Side-chain changes in a minibinder against an Enterococcus heme-binding protein

Target, a heme-binding protein from Enterococcus (possibly a single domain of it): MLLQKDNVELEKLLQLEQELQFETFDSEIAFKIAEEIKNSVSAQNLSSVGIQIYFENKVVLHYLMVGRKESPWLARKTKTVMDSGHSSLYTFYMKAVNPTFVEWEKTDEYAICGGGFPIFQNNQLKGAICVSGLDHLADHELIIAALTKLLQKG

Starting minibinder, 64 residues: VIAEFDGFYSIRTEYGVIYIEIVDDENDPHVKVEIHKYGSDRQTVLVFDEKGNLVEEKVEPIVA

Structure prediction before any mutation:
């Protein structure tokens, strides 16, 4: 059974997935997203992160900030987004009522935590934007802040 | 015990996963242990220096 506070968070996540969609997406846009995330990490004096952007069946960007070691989390967050059709933070809250995500948590293939966000074009899942290395909620918020800034109309 | 990457290992149990990272930093060598219990939104972190002394222990949101 979902707690009332978790239902609020899930509704926010679903709204973000609807609002933060792309008319176009390519490797140039991927680079701008990664640059914004990197600049945000630096501006906030946060620990370094890894960034991976997957689009149309390929990794179009994989970037480890200085000091960040390779880890399995970027690939796991990518797979979590692509297989669920939602942000990886969505799966974190939904595991309370969805046994599939409980089983995913127990494997080496998935990351049931924040830091992955879907790339949607016209409600079609095309890829994933992933960040790893911080508190999983902070990883998620770095993506949201970058997309909000880059897609903002005012 | 599964070697995920060189210096990064996992131990899966019925209760959760223990991650062990061996940090071979010339200036600050240490071993970091992260304990992720299934169903929890928190992790326990233990840091041991090169002599095996526990130098940090904390509970924090999951870092992944």
């Amino acid at each position: 059974m979902l707690l009332q506070k978790d239902n609020v968070e899930l509704e926010k996540l679903l709204q973000l997935e609807q609002e933060l969609q792309f008319e176009t997406f390519d490797s140039e846009i991927a680079f701008k997203i990664a640059e914004e995330i990197k600049n945000s990490v630096s501006a906030q004096n946060l620990s370094s992160v890894g960034i991976q952007i997957y689009f149309e069946n390929k990794v179009v960007l994989h970037y480890l900030m200085v000091g960040r070691k390779e880890s399995p989390w970027l690939a796991r967050k990518t797979k979590t987004v692509m297989d669920s059709g939602h942000s990886s933070l969505y799966t974190f809250y939904m595991k309370a009522v969805n046994p599939t995500f409980v089983e995913w948590e127990k494997t080496d293939e998935y990351a049931i935590c924040g830091g992955g966000f879907p790339i949607f074009q016209n409600n079609q899942l095309k890829g994933a934007i992933c960040v790893s290395g911080l508190d999983h909620l902070a990883d998620h918020e770095l993506i949201i802040a970058a997309l909000t800034k880059l897609l903002q109309k005012g | 015990v599964i070697a995920e990457f060189d210096g990064f290992y996992s131990i899966r149990t019925e209760y959760g996963v223990i991650y062990i990272e061996i940090v071979d930093d010339e200036n600050d060598p240490h071993v970091k242990v992260e304990i992720h219990k299934y169903g929890s939104d928190r992790q326990t972190v233990l840091v041991f220096d090169e002599k095996g002394n526990l130098v940090e222990e904390k509970v924090e949101p999951i870092v992944a």

The site on the target combined ring-bearing residues (P72, W73, F92) with two charged stretches (K69 to E70 and E105 to D108) and the segment from S132 to H136. The binder began with its strands against target P72 and W73 and its C-terminal tail along that last segment. All structures and outcomes here were computed, not measured, and could be mistaken. Each mutant was built on and compared with the current lead, the best design up to that point.

The first mutant, A64I, was predicted to destabilize binding. The binder's terminal alanine had rested against target W73, while its backbone hydrogen-bonded to target K77, S132 and G133. With isoleucine, no reliable bound arrangement emerged. A larger, branched side chain may have left too little room for the backbone to reach those partners.

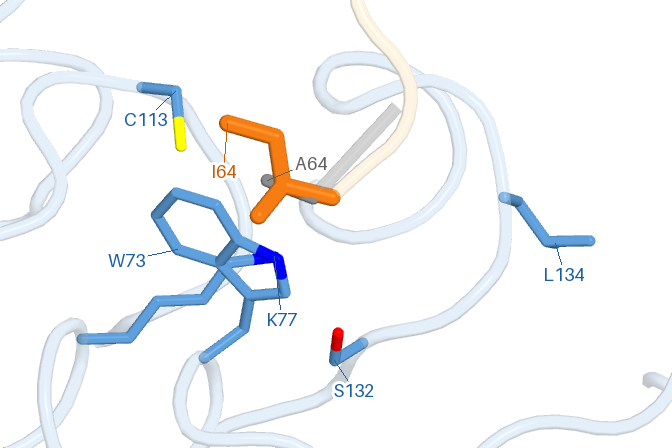
Binder change A64I, with the old side chain in gray, the new in orange, and target W73, K77, C113, S132 and L134 in blue. Each close-up shows one of several predicted models, with close polar atoms joined by dashes; only those that persist from model to model count as bonds in the text.

Following F8W/Y38E, the binder was expected to bind less tightly. Its F8, on the first strand, had touched target P72, and its loop residue Y38 had lain against target E105 and K106. The mutant could not be placed with confidence. Tryptophan's bulk or glutamate's charge near target E105 could each have been responsible.

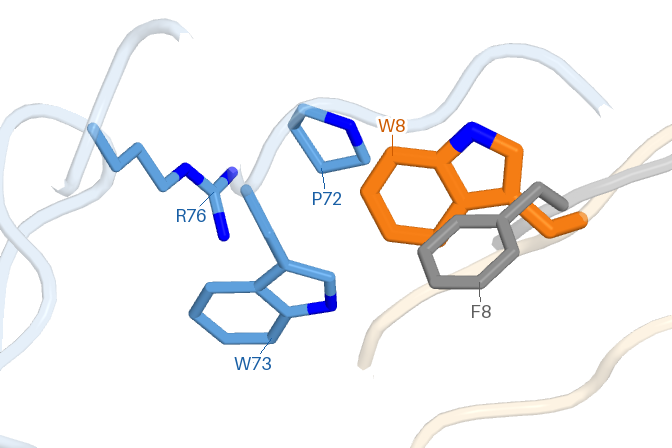
F8W laid onto the earlier pose, beside target P72, W73 and R76.

Grafting G7Y onto the starting design greatly improved its predicted grip, making this mutant the current lead. The loop glycine had made no stable contact, whereas tyrosine lay against target K69 and E70 and hydrogen-bonded to the E70 backbone. Elsewhere, binder F8 reached target W73, binder I62 met target C113, and the backbone of binder S40 bonded to target K95. The new anchor probably helped seat the whole binder.

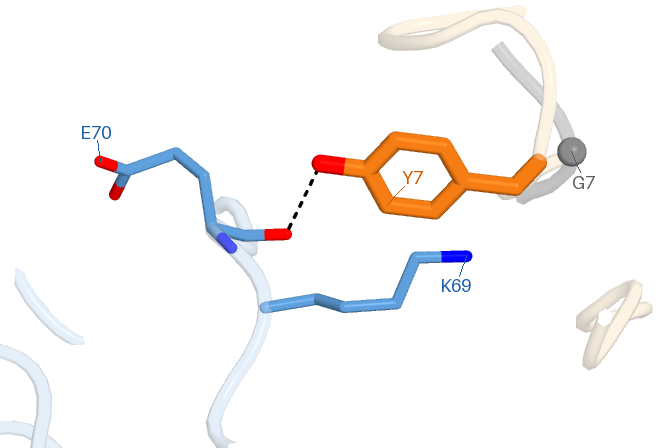
G7Y beside target K69 and E70.

For Y38A/R42L, the computed verdict was stabilizing, and both changes were carried forward. Alanine kept contact with target K106 but gave up E105, while binder position 42 had no lasting contact before or after. Binder S10 gained contacts with target R76 and D108, and binder R12 moved away from the like-charged target R76 and formed a salt bridge with target E109. These gains may have outweighed losses elsewhere, though neither change could be credited alone.

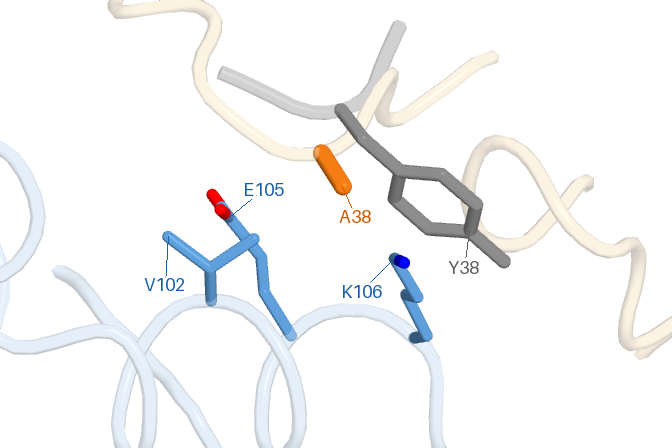
Y38A beside target V102, E105 and K106.

After G16M/H36R/A38Y/D41Q, the binder was predicted to bind more tightly and became the current lead. Its Q41 stayed against target F92 and added a hydrogen bond to target D6, plausibly because a neutral amide suited that acidic neighbor better than aspartate had. The restored Y38 regained target E105, binder R36 stayed on target W73, and binder M16 made no stable contact. The recent gains at binder S10 and R12 were reversed, so the benefit apparently lay elsewhere.

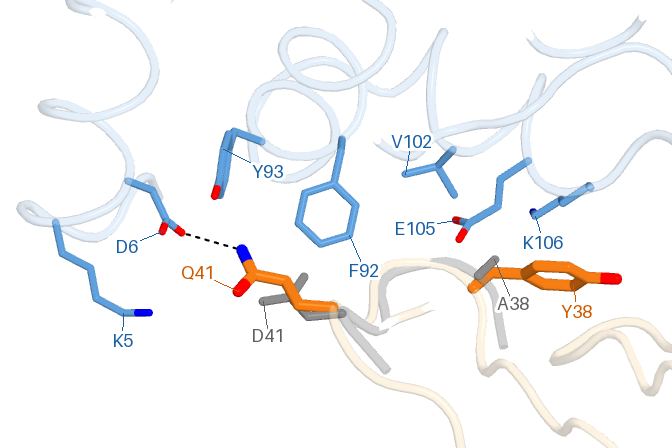
A38Y/D41Q with target residues including D6, F92, E105 and K106.

Adding A3S/F5L/R36L improved the modelled grip, and all three changes were kept. On the binder's third strand, position 36 switched from target W73 to E105. Binder L5 touched only target S71, where phenylalanine had also covered E70 and P72, and position 3 remained out of contact. Binder E4 lost target P72 and its salt bridge with target R76. These contacts did not explain the improvement.

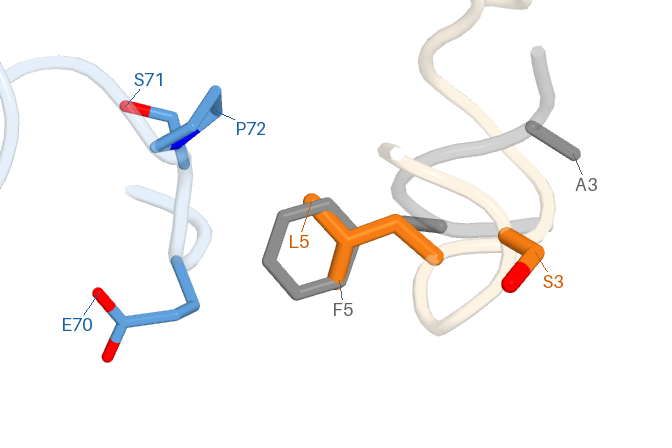
F5L/A3S with target E70, S71 and P72.

The single change Q41I was predicted to be strongly destabilizing, and left no trustworthy bound structure. Glutamine had both leaned on target F92 and hydrogen-bonded to target D6. Isoleucine could in principle have supplied the nonpolar contact but not the bond, and its branching close to the backbone may also have strained the loop.

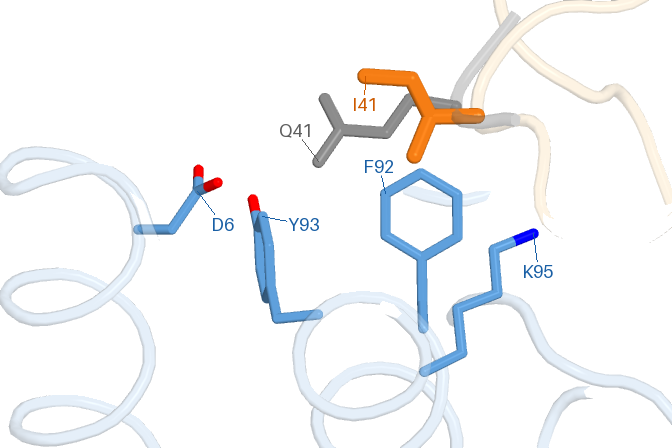
Q41I beside target D6, F92, Y93 and K95.

Following A64L, the binder was expected to bind far less tightly. Leucine preserved the contact with target W73 and the backbone bonds to target K77, S132 and G133, and even reached target C113, while binder L36 lost target E105. That exchange hardly accounted for so large a drop. Together with A64I, it suggested a cramped spot where extra contact came at the price of strain.

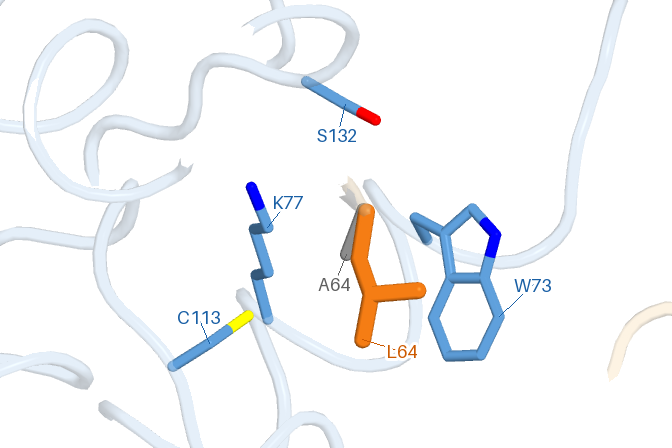
A64L among target W73, K77, C113 and S132.

Grafting S40L onto the current lead loosened its predicted grip greatly, leaving its placement uncertain. Serine had bonded to target K95 through its backbone, which leucine also possesses, so the contact alone gave no explanation. A small polar residue may have helped this loop hold its shape.

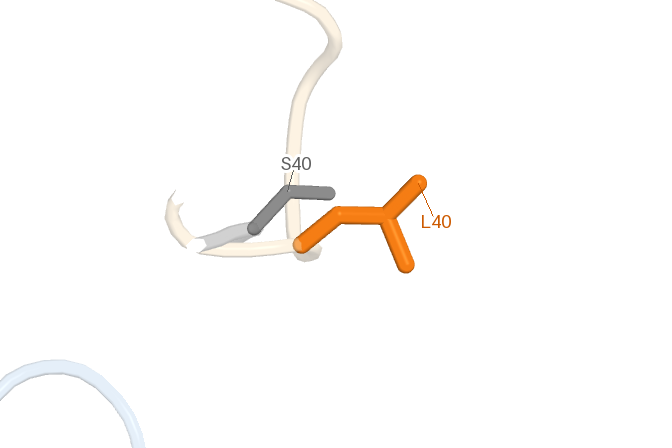
S40L laid onto the earlier pose, with no target residue near enough to draw.

The computed verdict on Y7R was strongly destabilizing, with no dependable bound arrangement. Tyrosine had rested on target K69 and bonded to the backbone of target E70. Since the starting design had docked with glycine here, losing the ring was probably only part of the cost, and placing a positive charge beside the target lysine may have added to it.

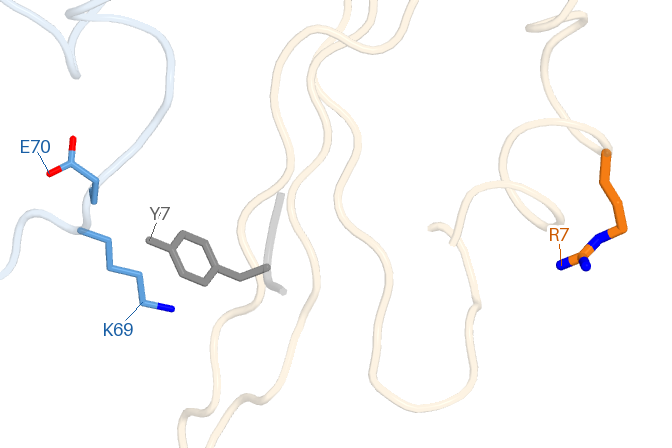
Y7R laid onto the earlier pose, beside target K69 and E70.

With L5F/L36H/Q41D, which restored three starting residues, the binder was predicted to bind less tightly. Its F5 recovered target E70 and P72, and its H36 stayed on target E105. Its D41 still touched target F92 but lost the hydrogen bond to target D6. Returning an acid to that acidic neighborhood was a plausible cause, although this mutant did not isolate it.

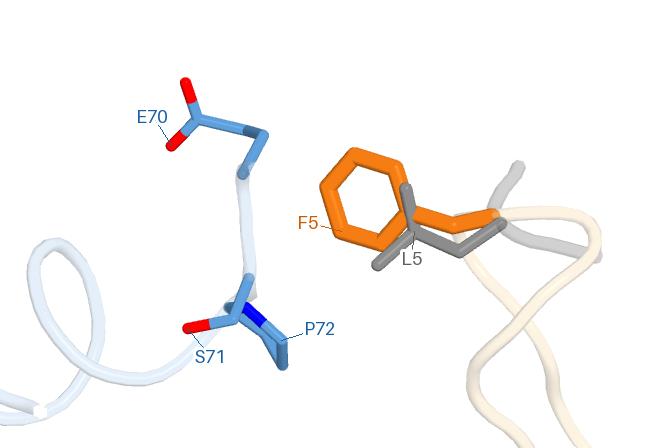
L5F beside target E70, S71 and P72.

Introducing I2T/L36V weakened the modelled grip sharply, and the binder found no convincing position. Its I2 had made no steady contact, while its L36 had lain against target E105. The shorter valine may have fallen short of that partner, but an indirect effect of threonine could not be excluded.

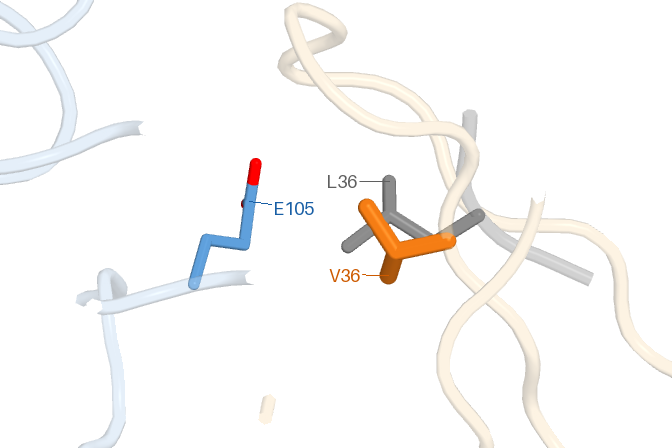
L36V laid onto the earlier pose, beside target E105.

The mutant Y7H was predicted to destabilize binding. Histidine reproduced tyrosine's contact with target K69 and its hydrogen bond to the backbone of target E70, and the penalty was milder than with arginine. A ring able to donate a hydrogen bond seemed to suit this spot, with the larger tyrosine perhaps covering the lysine's carbon chain more fully.

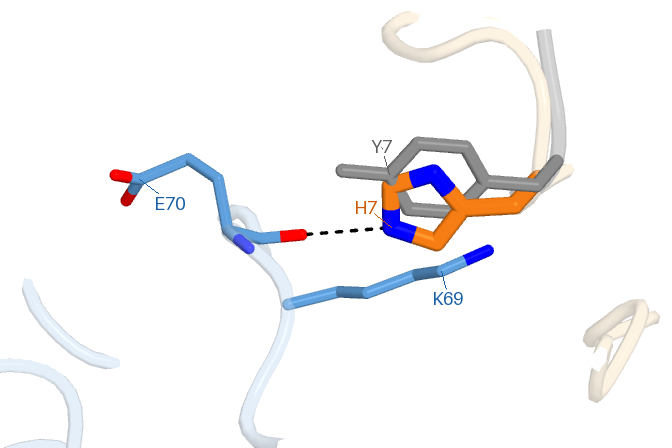
Y7H beside target K69 and E70.

Following I2K/F8Y/S10A/Y19F, the binder was expected to bind much less tightly, and its docking became unreliable. Binder F8 had covered target P72 and W73, binder Y19 had also met W73, and binder S10 had hydrogen-bonded to target D108. Alanine removed that bonding hydroxyl, the aromatic swaps moved a polar group around the tryptophan, and lysine added charge at a position out of contact. Their effects could not be separated.

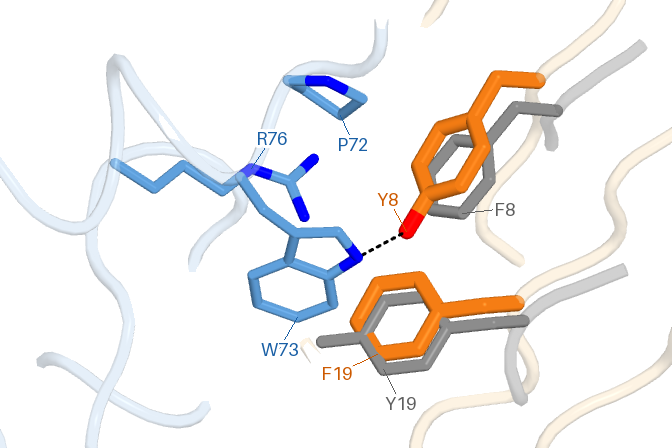
F8Y/Y19F beside target P72, W73 and R76.

Grafting I22D/Q41I/P61V onto the current lead greatly loosened its computed grip and gave no credible complex. Q41I, which removed the amide bonded to target D6, had already done similar harm alone. Any further cost was therefore unknown, whether from replacing the rigid binder P61 against target D135 or from putting a charge at binder I22, a second-strand residue with no stable target contact.

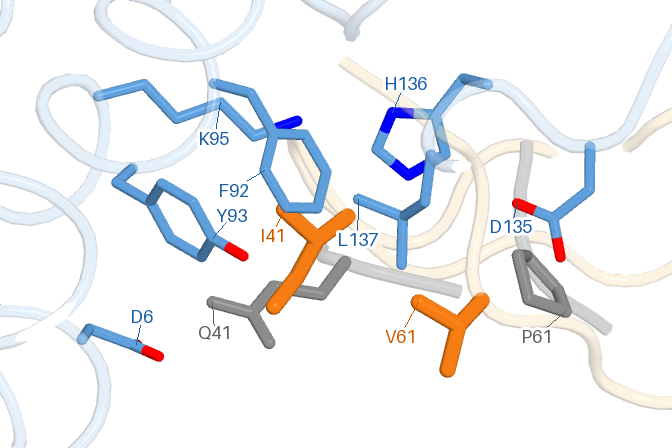
Q41I/P61V laid onto the earlier pose, with target residues including D6, F92, D135 and H136.

For L5I/D24E/P61V, the prediction was strongly destabilizing, with no settled binding position. Binder L5 had touched target S71, binder D24 had only grazed target K69, and binder P61 had rested on target D135. The first two changes were chemically conservative, so a floppier tail without proline was a reasonable suspicion, but P61V was not tested alone.

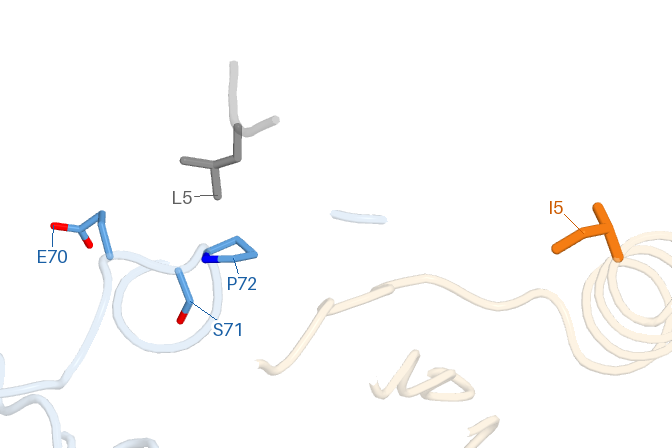
L5I laid onto the earlier pose, beside target E70, S71 and P72.

After R12Y/Y38H/A64E, the binder was predicted to bind far less tightly and could not be reliably docked. Its R12 had formed a salt bridge with target D108 and hydrogen bonds to the target backbone from E105 to T107, a network tyrosine was unlikely to reproduce. Histidine offered target E105 and K106 a smaller ring, and glutamate brought bulk and charge to the terminus beside target W73. Any of these could have contributed.

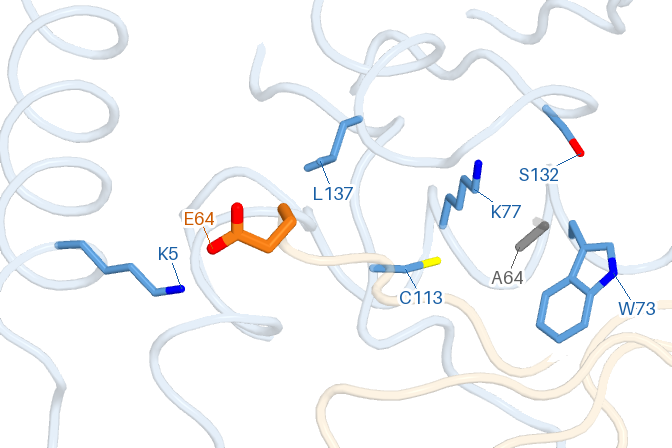
A64E laid onto the earlier pose, with target residues including W73, K77, C113 and S132.

Adding Y7E/Y38E severely weakened the expected grip and left the bound arrangement unresolved. The binder's tyrosines had lain against target K69 and K106, respectively. Glutamates might have paired with those lysines, but target E70 and E105 sat next door. Broad, uncharged rings probably suited these mixed-charge patches better.

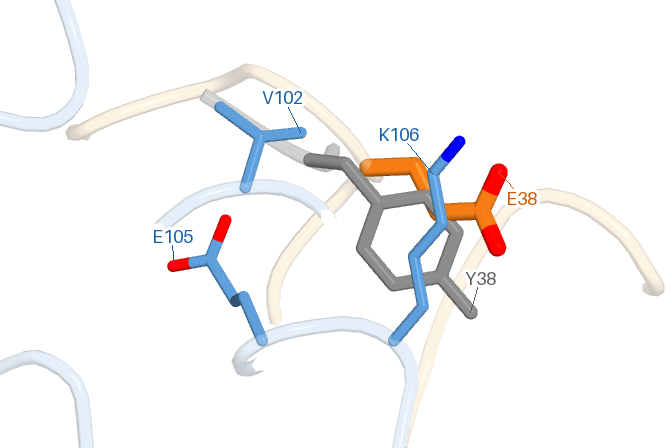
Y38E laid onto the earlier pose, beside target V102, E105 and K106.

The computed verdict on Q41S/T44V was strongly destabilizing, again without a believable docked structure. Serine, though polar, was probably too short to span target D6 and F92 as glutamine had. Binder T44, on the fourth strand, had made no lasting target contact, but its replacement could have acted through the fold.

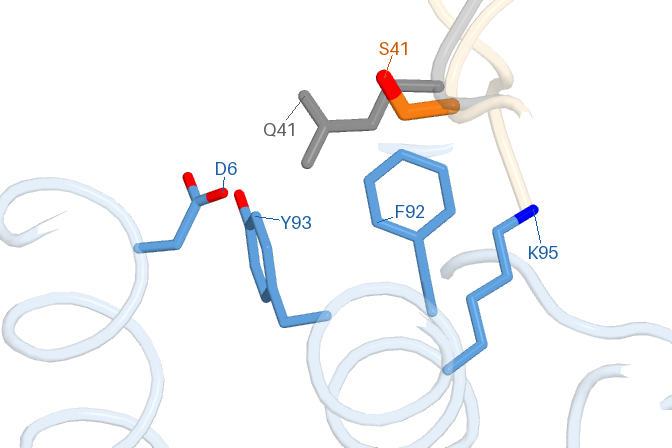
Q41S laid onto the earlier pose, beside target D6, F92, Y93 and K95.

The best design overall was the lead that emerged from A3S/F5L/R36L. It differed from the start by A3S/F5L/G7Y/G16M/H36L/D41Q/R42L, had a confidently modelled interface, and was predicted to bind far better.

Its sequence: VISELDYFYSIRTEYMVIYIEIVDDENDPHVKVEILKYGSQLQTVLVFDEKGNLVEEKVEPIVA

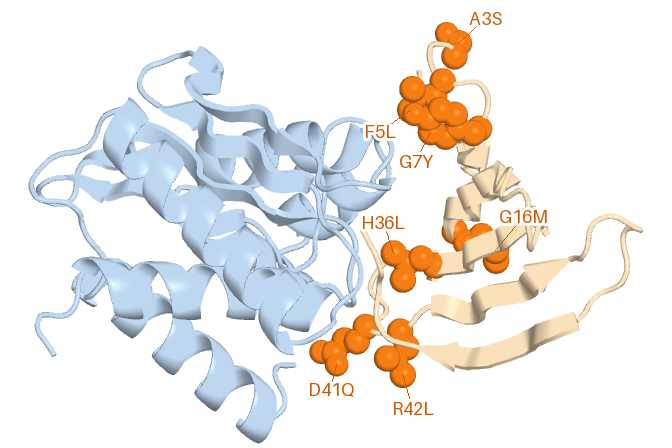
The final complex, with the target in pale blue, the binder in pale orange, and side chains that differ from the start as orange spheres.

The predictions most clearly favored tyrosine at binder position 7, against target K69 and the E70 backbone, and glutamine at position 41, bridging target D6 and F92. They also favored small residues where the backbone did the bonding: binder S40 at target K95, and binder A64 at target K77, S132 and G133. The rest of the favored interface placed the binder's aromatic F8 and Y19 on target W73, its polar S10 and positive R12 at target D108, its L36 and Y38 on target E105, and its nonpolar P61, I62 and V63 along target L134 to H136. None of those was changed in isolation, and an improved design had carried alanine at position 38.

The predictions argued against enlarging binder positions 40 or 64, putting isoleucine at 41, and trading tyrosine 7 for arginine or histidine. Less directly, they disfavored short side chains at 41, glutamate at 7 or 38, and loss of proline 61. Overall, they favored side chains matched to the local space and charge over those that merely touched more of the target.